Editing an antibody Fv against a DksA/TraR C4-type zinc finger protein

The surface this antibody covered on its target, a zinc finger DksA/TraR C4-type domain-containing protein, was a patch of helices and loops rich in arginine. All structures and binding outcomes here were computed, and none was measured.

Target sequence: MVNHRTIEDRNTTLSVEDFAALRENLHEQRLFRQEQLLHLSAAATTRADALLDQRAAAQTEVRVKLAASARMVLADVEAALARMDQGRYGTCHLCRGPIARERLMIVPQARYCARCQQVREAGR

Starting antibody: VH: QVQLQQWGAGLLKPSETLSLTCAVYGGSVRSHVWSWIRQPPGKGLEWIGEINRQLLILYNPSLKSRVTMSVDTSKNQFSLKVSSVTAADTAVYFCARLDKSDGSMDVWGKGTTVTVSS VL: QSVLTQPPSASGTPGQRVSISCSGSSSISEDNFVWWYQQLPGTAPKLLIFLDNKRPSGVPDRFSGSKSGTSASLAISGLRSEDEADYYCAAIDDINDAQVFGTGTKVTVL

The two are predicted to dock like this:
């Protein structure tokens, strides 16, 4: 094992083991969201045949919202994996400070530290 | 109030290395993220890169192979180098400070005109 | 390779409202932030709007920002001759975490 504080010295609170666990979690999330989108696409094909049904119209709205959410999460997960590959994972996009380990263990795809996430949510 | 003063060689030949320096007055170079931006004549702004307090550097992907940035804490300065310049690097170069809480470029240098002769 | 597209120009007479669009599907979303900068002729840019719609101290409230979908907009109400400048949006692209400036809009006061 290479002895260093971080892979890129950008977030001194993450160990090599932390990065490996986070990367595995992100890969699992990527696979889950890819599969979810495939299932929602297959349902869309079947639903096209049932568009004249009032019940099918309600299911269509739910499916569209689920697919949109899944695409957003998938994009964030893929961006987080790219940040790991490029050695820039764990830095807040707004303040450029470190994202706490505890936050990353819960939301590995996070782009903002807890404070900047609150700033973003307060403005919305 | 923080002020930025920038300088560097204004006329270069192709293949030379552009070197610019930005001095920080009224604040510490260690306290913020610092950025370089350029503007070719008659054109828009192009972000070159930024360096934070931990010396982590982020570059414009299109320039990454030719650009280096550094901080000199003893002189309270930060610097930009662009290697292997061509006429396409002719521009006004600005240094800027990023605000700690919202990432805005809230303080700018006055710019340094760099011309690369043909 | 991210591009934030703005119209090259916009114009109005004093007192009118002018709006400047900024679009870029890889750099603008509900989860990202947009900044706006004003550049008067021959000067460095200055911060005009941050965090989509907030004004720094000293920027009059006739400047306003908004964001929807993959687009942002700067509005200048009560247009004045001193507003004649170039305006740039900015955001951070999701792929490279690189700052991206918009293509710029020259506002002319007629």
């Amino acid at each position: 094992m290479v002895n260093h504080r971080t892979i890129e010295d950008r977030n001194t609170t993450l160990s090599v083991e932390d990065f490996a666990a986070l990367r595995e979690n992100l890969h699992e999330q990527r696979l889950f969201r890819q599969e979810q989108l495939l299932h929602l696409s297959a349902a869309a094909t079947t639903r096209a045949d049932a568009l004249l049904d009032q019940r099918a119209a309600a299911q269509t709205e739910v499916r569209v919202k689920l697919a949109a959410s899944a695409r957003m999460v998938l994009a964030d997960v893929e961006a987080a994996l790219a940040r790991m590959d490029q050695g820039r994972y764990g830095t807040c996009h707004l303040c450029r400070g470190p994202i706490a380990r505890e936050r990353l263990m819960i939301v590995p795809q996070a782009r903002y530290c807890a404070r900047c996430q609150q700033v973003r949510e307060a403005g919305r | 109030q923080v002020q930025l003063q920038q300088w560097g060689a204004g006329l270069l030949k192709p293949s030379e290395t552009l070197s610019l320096t930005c001095a920080v007055y009224g604040g510490s170079v260690r306290s913020h993220v610092w950025s370089w931006i350029r503007q070719p004549p008659g054109k828009g702004l192009e972000w070159i890169g930024e360096i934070n307090r931990q010396l982590l550097i982020l570059y414009n992907p299109s320039l990454k192979s030719r650009v280096t940035m550094s901080v000199d804490t003893s002189k309270n300065q930060f610097s930009l180098k662009v290697s292997s310049v061509t006429a396409a690097d002719t521009a006004v170069y600005f240094c800027a400070r990023l605000d700690k809480s919202d990432g805005s470029m809230d303080v700018w240098g006055k710019g340094t005109t760099v011309t690369v002769s043909s | 390779q991210s591009v934030l597209t703005q119209p090259p120009s916009a114009s109005g007479t004093p007192g009118q409202r002018v709006s400047i669009s900024c679009s870029g599907s890889s750099s603008i979303s509900e989860d990202n932030f947009v900044w706006w900068y004003q550049q008067l002729p021959g000067t460095a840019p200055k911060l005009l709007i941050f965090l989509d719609n907030k004004r720094p101290s000293g920027v009059p409230d006739r400047f306003s920002g908004s964001k929807s979908g993959t687009s942002a907009s700067l509005a200048i109400s009560g247009l004045r001759s001193e507003d004649e400048a170039d305006y740039y949006c900015a955001a951070i692209d999701d792929i490279n975490d690189a700052q991206v400036f918009g293509t710029g809009t020259k506002v002319t006061v007629l």

Antibody residues carry H: for the heavy chain or L: for the light chain, and target residues have no prefix. Numbering is sequential along each chain and follows no antibody scheme.

The first candidate was L:Phe33Tyr in CDR-L1, where the phenylalanine lay against Leu94, Tyr112 and Arg120. Compared with the starting antibody, the predicted outcome was a large loss. The model could not place the antibody with confidence, so there were no contacts to explain the cost of one added hydroxyl.

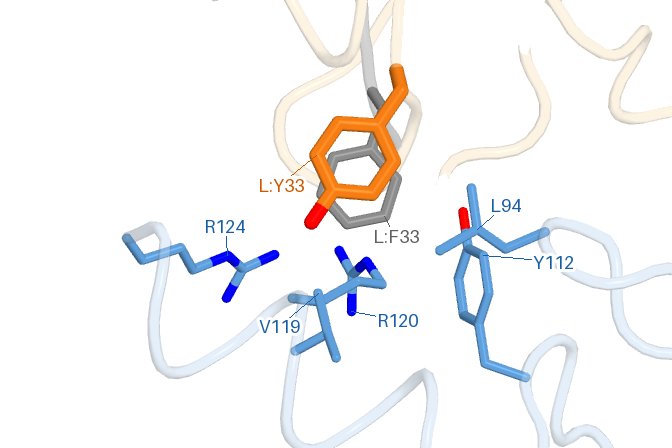
L:Phe33Tyr near Leu94, Tyr112 and Arg120, with the old side chain gray, the new one orange and target residues blue. Dashes in these pictures mark polar contacts in a single prediction; only those that persist from model to model count as bonds in the text.

H:Ser101Gly removed a CDR-H3 side chain that only grazed Leu94 and Cys116. Per the model, it probably boosted affinity. The glycine backbone hydrogen-bonded to Arg115, L:Leu51 gained contact with Val119, and L:Asp31 no longer sat near the similarly charged Asp76. Glycine's flexibility may have let the loop settle closer. The edit was carried forward.

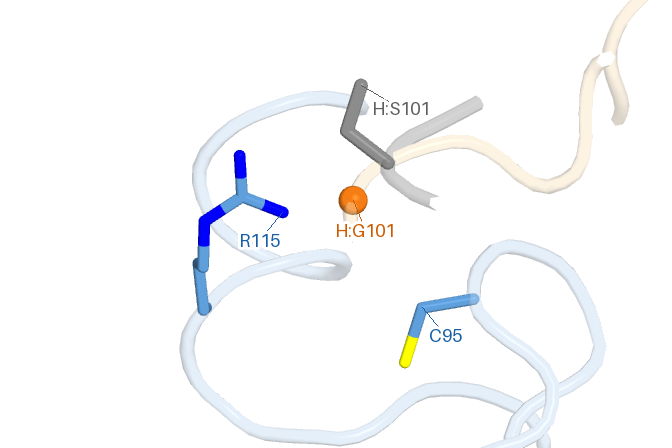
H:Ser101Gly beside Cys95 and Arg115.

L:Asp97Ser changed a CDR-L3 aspartate that rested on Arg88 and His93, formed salt bridges with Arg88 and Arg111, and hydrogen-bonded to His93. With it in place, the modelled antibody appeared to outbind the best design so far. Serine kept the His93 bond and added one to the Arg88 backbone. The pose shifted, bringing a backbone hydrogen bond from H:Tyr59 to Arg88, a salt bridge from H:Lys64 to Asp9, and contact between H:Thr68 and Thr6. A small hydrogen-bonding group apparently suited this spot better than a charge, and the serine was kept.

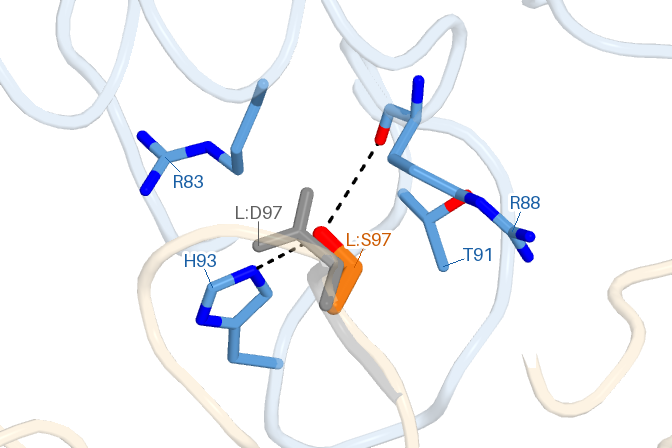
L:Asp97Ser near Arg88 and His93, with the old antibody laid onto the new pose.

H:Leu55Asn replaced a CDR-H2 leucine that leaned on Arg5. When it was introduced into the best design so far, predicted binding was essentially unchanged. Asparagine found no lasting partner and the H:Thr68 contact went too, suggesting that neither contact contributed much. The leucine stayed.

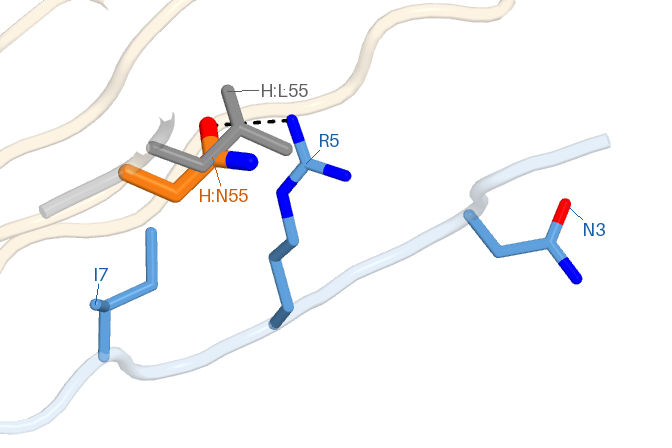
H:Leu55Asn near Asn3, Arg5 and Ile7.

L:Gln99Ile altered a CDR-L3 glutamine that brushed Arg96. On this prediction, binding would be about the same. Isoleucine touched Arg96 just as lightly. L:Asn96 gained contact with Arg88, perhaps offsetting the lost contacts of H:Lys64 with Asp9, H:Thr68 with Thr6 and L:Ile92 with Arg96. The edit was not kept.

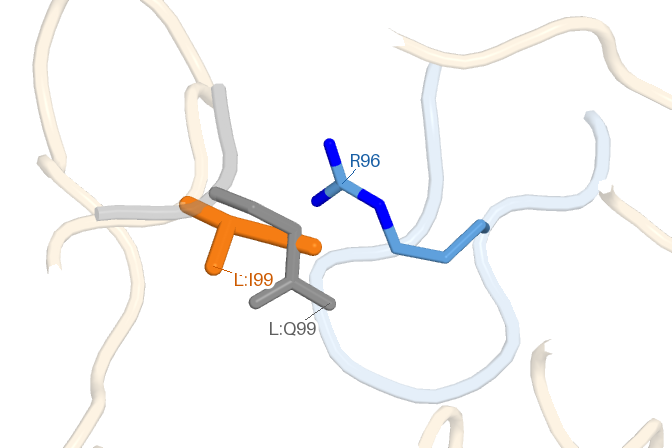
L:Gln99Ile beside Arg96.

L:Ser97His replaced the serine that hydrogen-bonded to His93 and the Arg88 backbone. Against the best design so far, the computed outcome was a large loss. Histidine lay against both residues but made neither bond. The pose shifted, and although H:Asp102 reached Leu94, H:Glu50 lost its packing against Arg96, H:Gln54 left Pro98 and the H:Lys64 salt bridge broke. The ring was probably too bulky for a spot where the smaller aspartate and serine could both bond to His93.

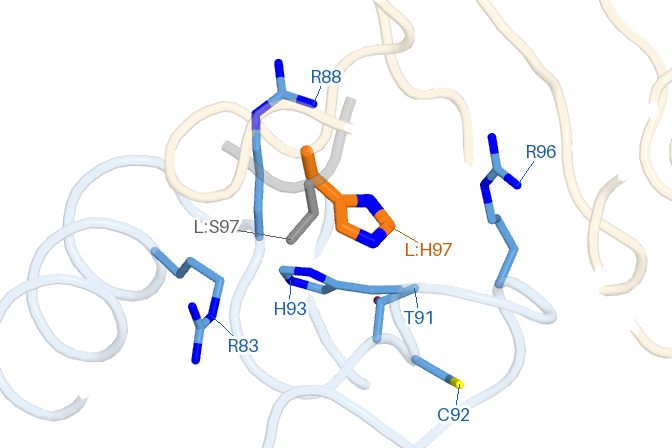
L:Ser97His among Arg88, His93 and Arg96.

H:Leu56Glu/L:Ile92Tyr changed a CDR-H2 leucine touching Thr12 and a CDR-L3 isoleucine lying against His93 and Arg96. Per the model, the pair probably lowered affinity sharply. Glutamate formed a salt bridge with Arg10, tyrosine kept both of the isoleucine's partners, and L:Ser97 pressed against Arg88. However, the H:Tyr59, H:Lys64 and H:Thr68 contacts disappeared. The larger tyrosine may have strained the fit, but neither edit was tried alone, and both were dropped.

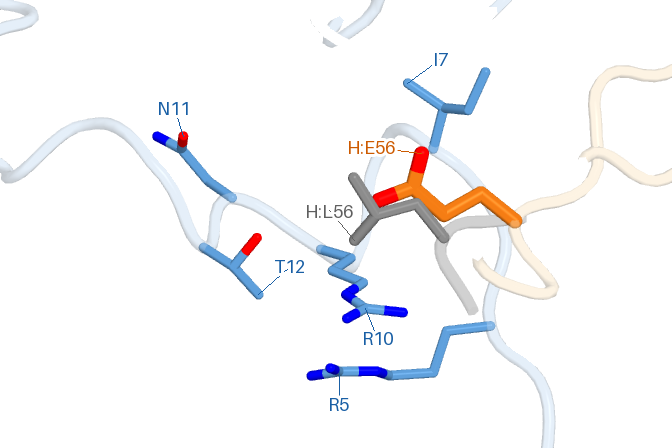
H:Leu56Glu near Arg5, Arg10 and Thr12.

L:Phe33Trp enlarged the ring that sat on Leu94, Tyr112 and Arg120. With it in place, the antibody was predicted to underperform the best design so far. Tryptophan met the same residues, and only the H:Thr68 contact was lost. Since that contact had gone before at no apparent cost, a poorer fit of the larger ring seemed the likelier cause.

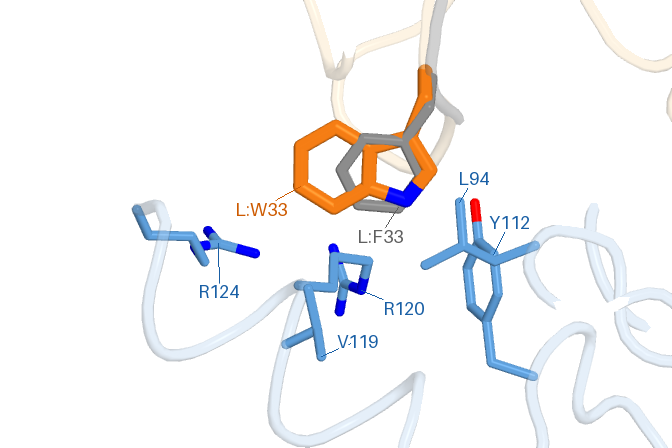
L:Phe33Trp with Leu94, Tyr112 and Arg120.

H:Val33Trp replaced the CDR-H1 valine nestled against Arg96. When it was introduced, predicted binding was greatly weakened. No reliable placement of the antibody emerged. Tryptophan plausibly needed more room than existed beside Arg96, which other antibody side chains also contacted.

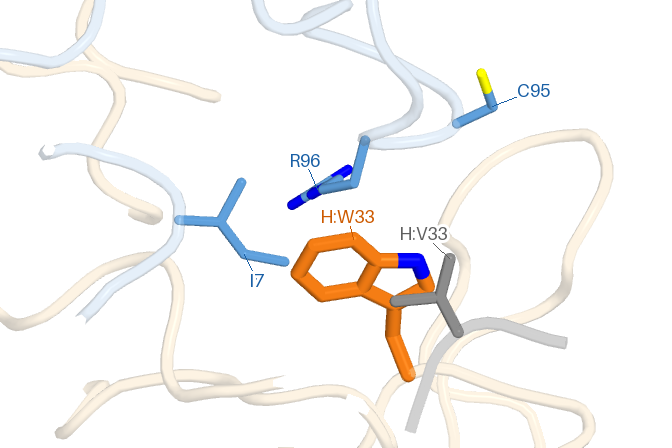
H:Val33Trp near Ile7, Cys95 and Arg96.

H:Ile57Tyr/L:Asn32Tyr changed two lightly engaged residues: a CDR-H2 isoleucine skimming Arg5, Thr6 and Glu8, and a CDR-L1 asparagine skimming Tyr112 and Arg124. On this prediction, the pair would make binding weaker. L:Tyr32 lay against Arg111 and hydrogen-bonded to it, and in a shifted pose H:Arg53 bonded to the Cys95 backbone and L:Asp94 to His93. The H:Tyr59, H:Lys64 and H:Thr68 contacts were lost, so the new bonds apparently did not repay the rearrangement.

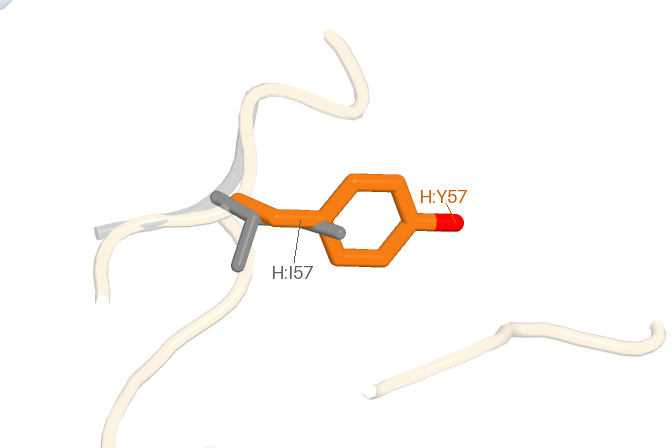
H:Ile57Tyr with the old antibody laid onto the new pose and no target residue close enough to draw.

H:Val33Leu lengthened the valine on Arg96 by one carbon. Relative to the best design so far, the predicted outcome was a loss. Leucine still lay against Arg96, so the contacts gave no explanation. Taken with the tryptophan result, it suggested a space sized for valine.

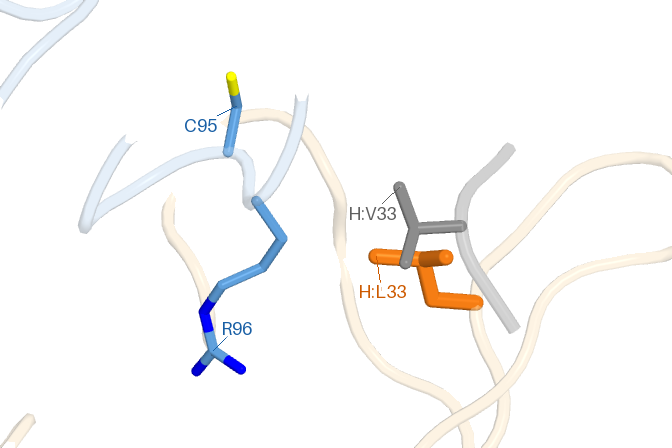
H:Val33Leu beside Cys95 and Arg96.

H:Ile57Tyr then came alone, again replacing the isoleucine at the fringe of Arg5, Thr6 and Glu8. Per the model, it probably did not alter affinity. Tyrosine only grazed Arg10, the H:Thr68 contact was lost, and the edit was not kept. This pointed to L:Asn32Tyr, alone or in combination, as the source of the earlier pair's loss.

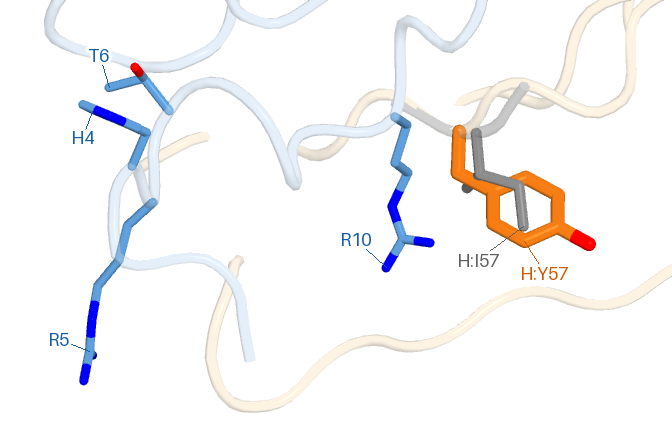
H:Ile57Tyr near Arg5, Thr6 and Arg10.

L:Phe33Tyr returned, now alongside H:Gly101 and L:Ser97, with the phenylalanine still on Leu94, Tyr112 and Arg120. With it in place, the modelled antibody appeared to match the best design so far. Tyrosine kept those partners and hydrogen-bonded to Arg120, while L:Leu51 left Leu94 and H:Thr68 left Thr6. The intervening edits may have steadied the complex enough to tolerate a hydroxyl that had been very costly at the start. Phenylalanine stayed.

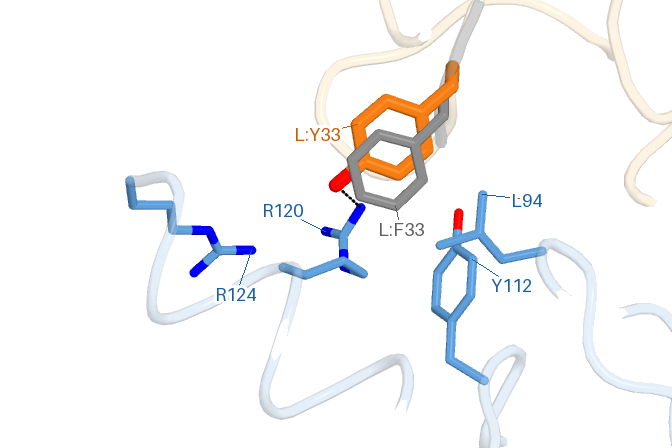
L:Phe33Tyr with Leu94, Tyr112, Arg120 and Arg124.

H:Leu56Arg/L:Ile28Asn changed the leucine on Thr12 and a CDR-L1 isoleucine with no consistent target contact. When the pair was introduced, predicted binding improved. Arginine lay against Arg10, despite the nearby positive charge of Arg5, and asparagine stayed off the target. The H:Lys64 salt bridge was lost, but L:Asp31 gained bridges to Arg111 and Arg124, and L:Asp52 gained one to Arg120. These light-chain bridges may explain the gain, though neither edit could be credited separately. Both were kept.

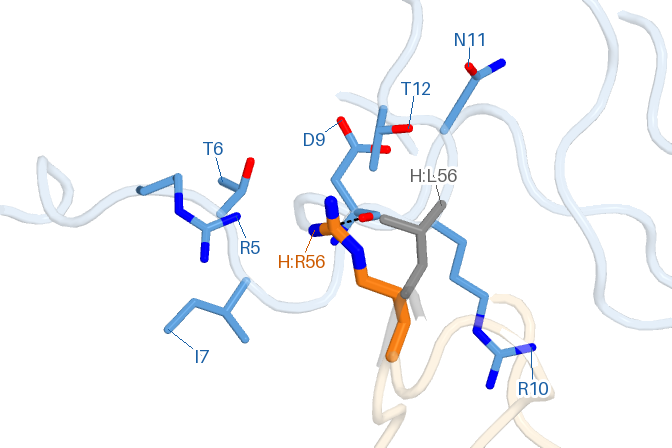
H:Leu56Arg near Arg5, Arg10 and Thr12.

The best design overall was therefore H:Leu56Arg/H:Ser101Gly/L:Ile28Asn/L:Asp97Ser. It was predicted to bind far better than the starting antibody, with a confidently modelled interface.

Final antibody: VH: QVQLQQWGAGLLKPSETLSLTCAVYGGSVRSHVWSWIRQPPGKGLEWIGEINRQLRILYNPSLKSRVTMSVDTSKNQFSLKVSSVTAADTAVYFCARLDKGDGSMDVWGKGTTVTVSS VL: QSVLTQPPSASGTPGQRVSISCSGSSSNSEDNFVWWYQQLPGTAPKLLIFLDNKRPSGVPDRFSGSKSGTSASLAISGLRSEDEADYYCAAIDDINSAQVFGTGTKVTVL

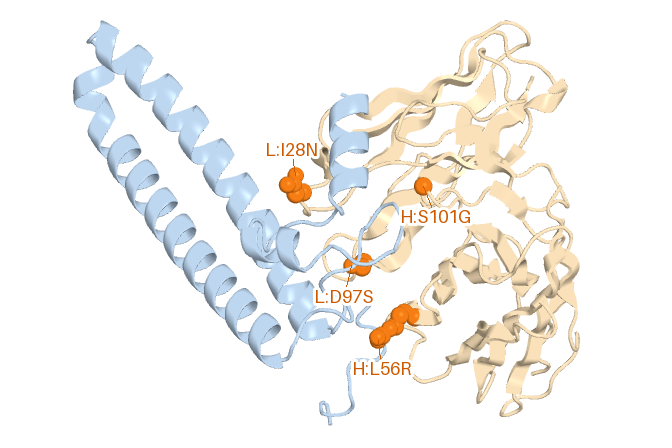
The whole final complex, with the target pale blue, the antibody pale orange and side chains that differ from the start as orange spheres.

For this target, the predictions favored a close fit around His93, Leu94 and Arg96. L:Phe33, L:Trp35 and L:Leu51 gave Leu94 a hydrophobic cover, while H:Val33, H:Leu98 and L:Ile92 flanked Arg96 and H:Glu50 paired with its charge. They also favored small residues at two loop positions: H:Gly101, and L:Ser97 with its hydrogen bond to His93. Acidic side chains at L:Asp31, L:Asp52 and L:Asp94 met Arg111, Arg120 and Arg124, although the gain from removing L:Asp97 showed that a salt bridge was not always the best use of a position. H:Arg56 and L:Asn28 were supported only as a pair.

The predictions argued against anything larger than valine at H:Val33, tryptophan at L:Phe33 and histidine at L:Ser97. Tyrosine at L:Phe33 was at best neutral, and both paired edits that lost the H:Tyr59 backbone bond to Arg88 fared poorly. H:Leu55, H:Ile57 and L:Gln99 each tolerated the one replacement tried, without any predicted benefit.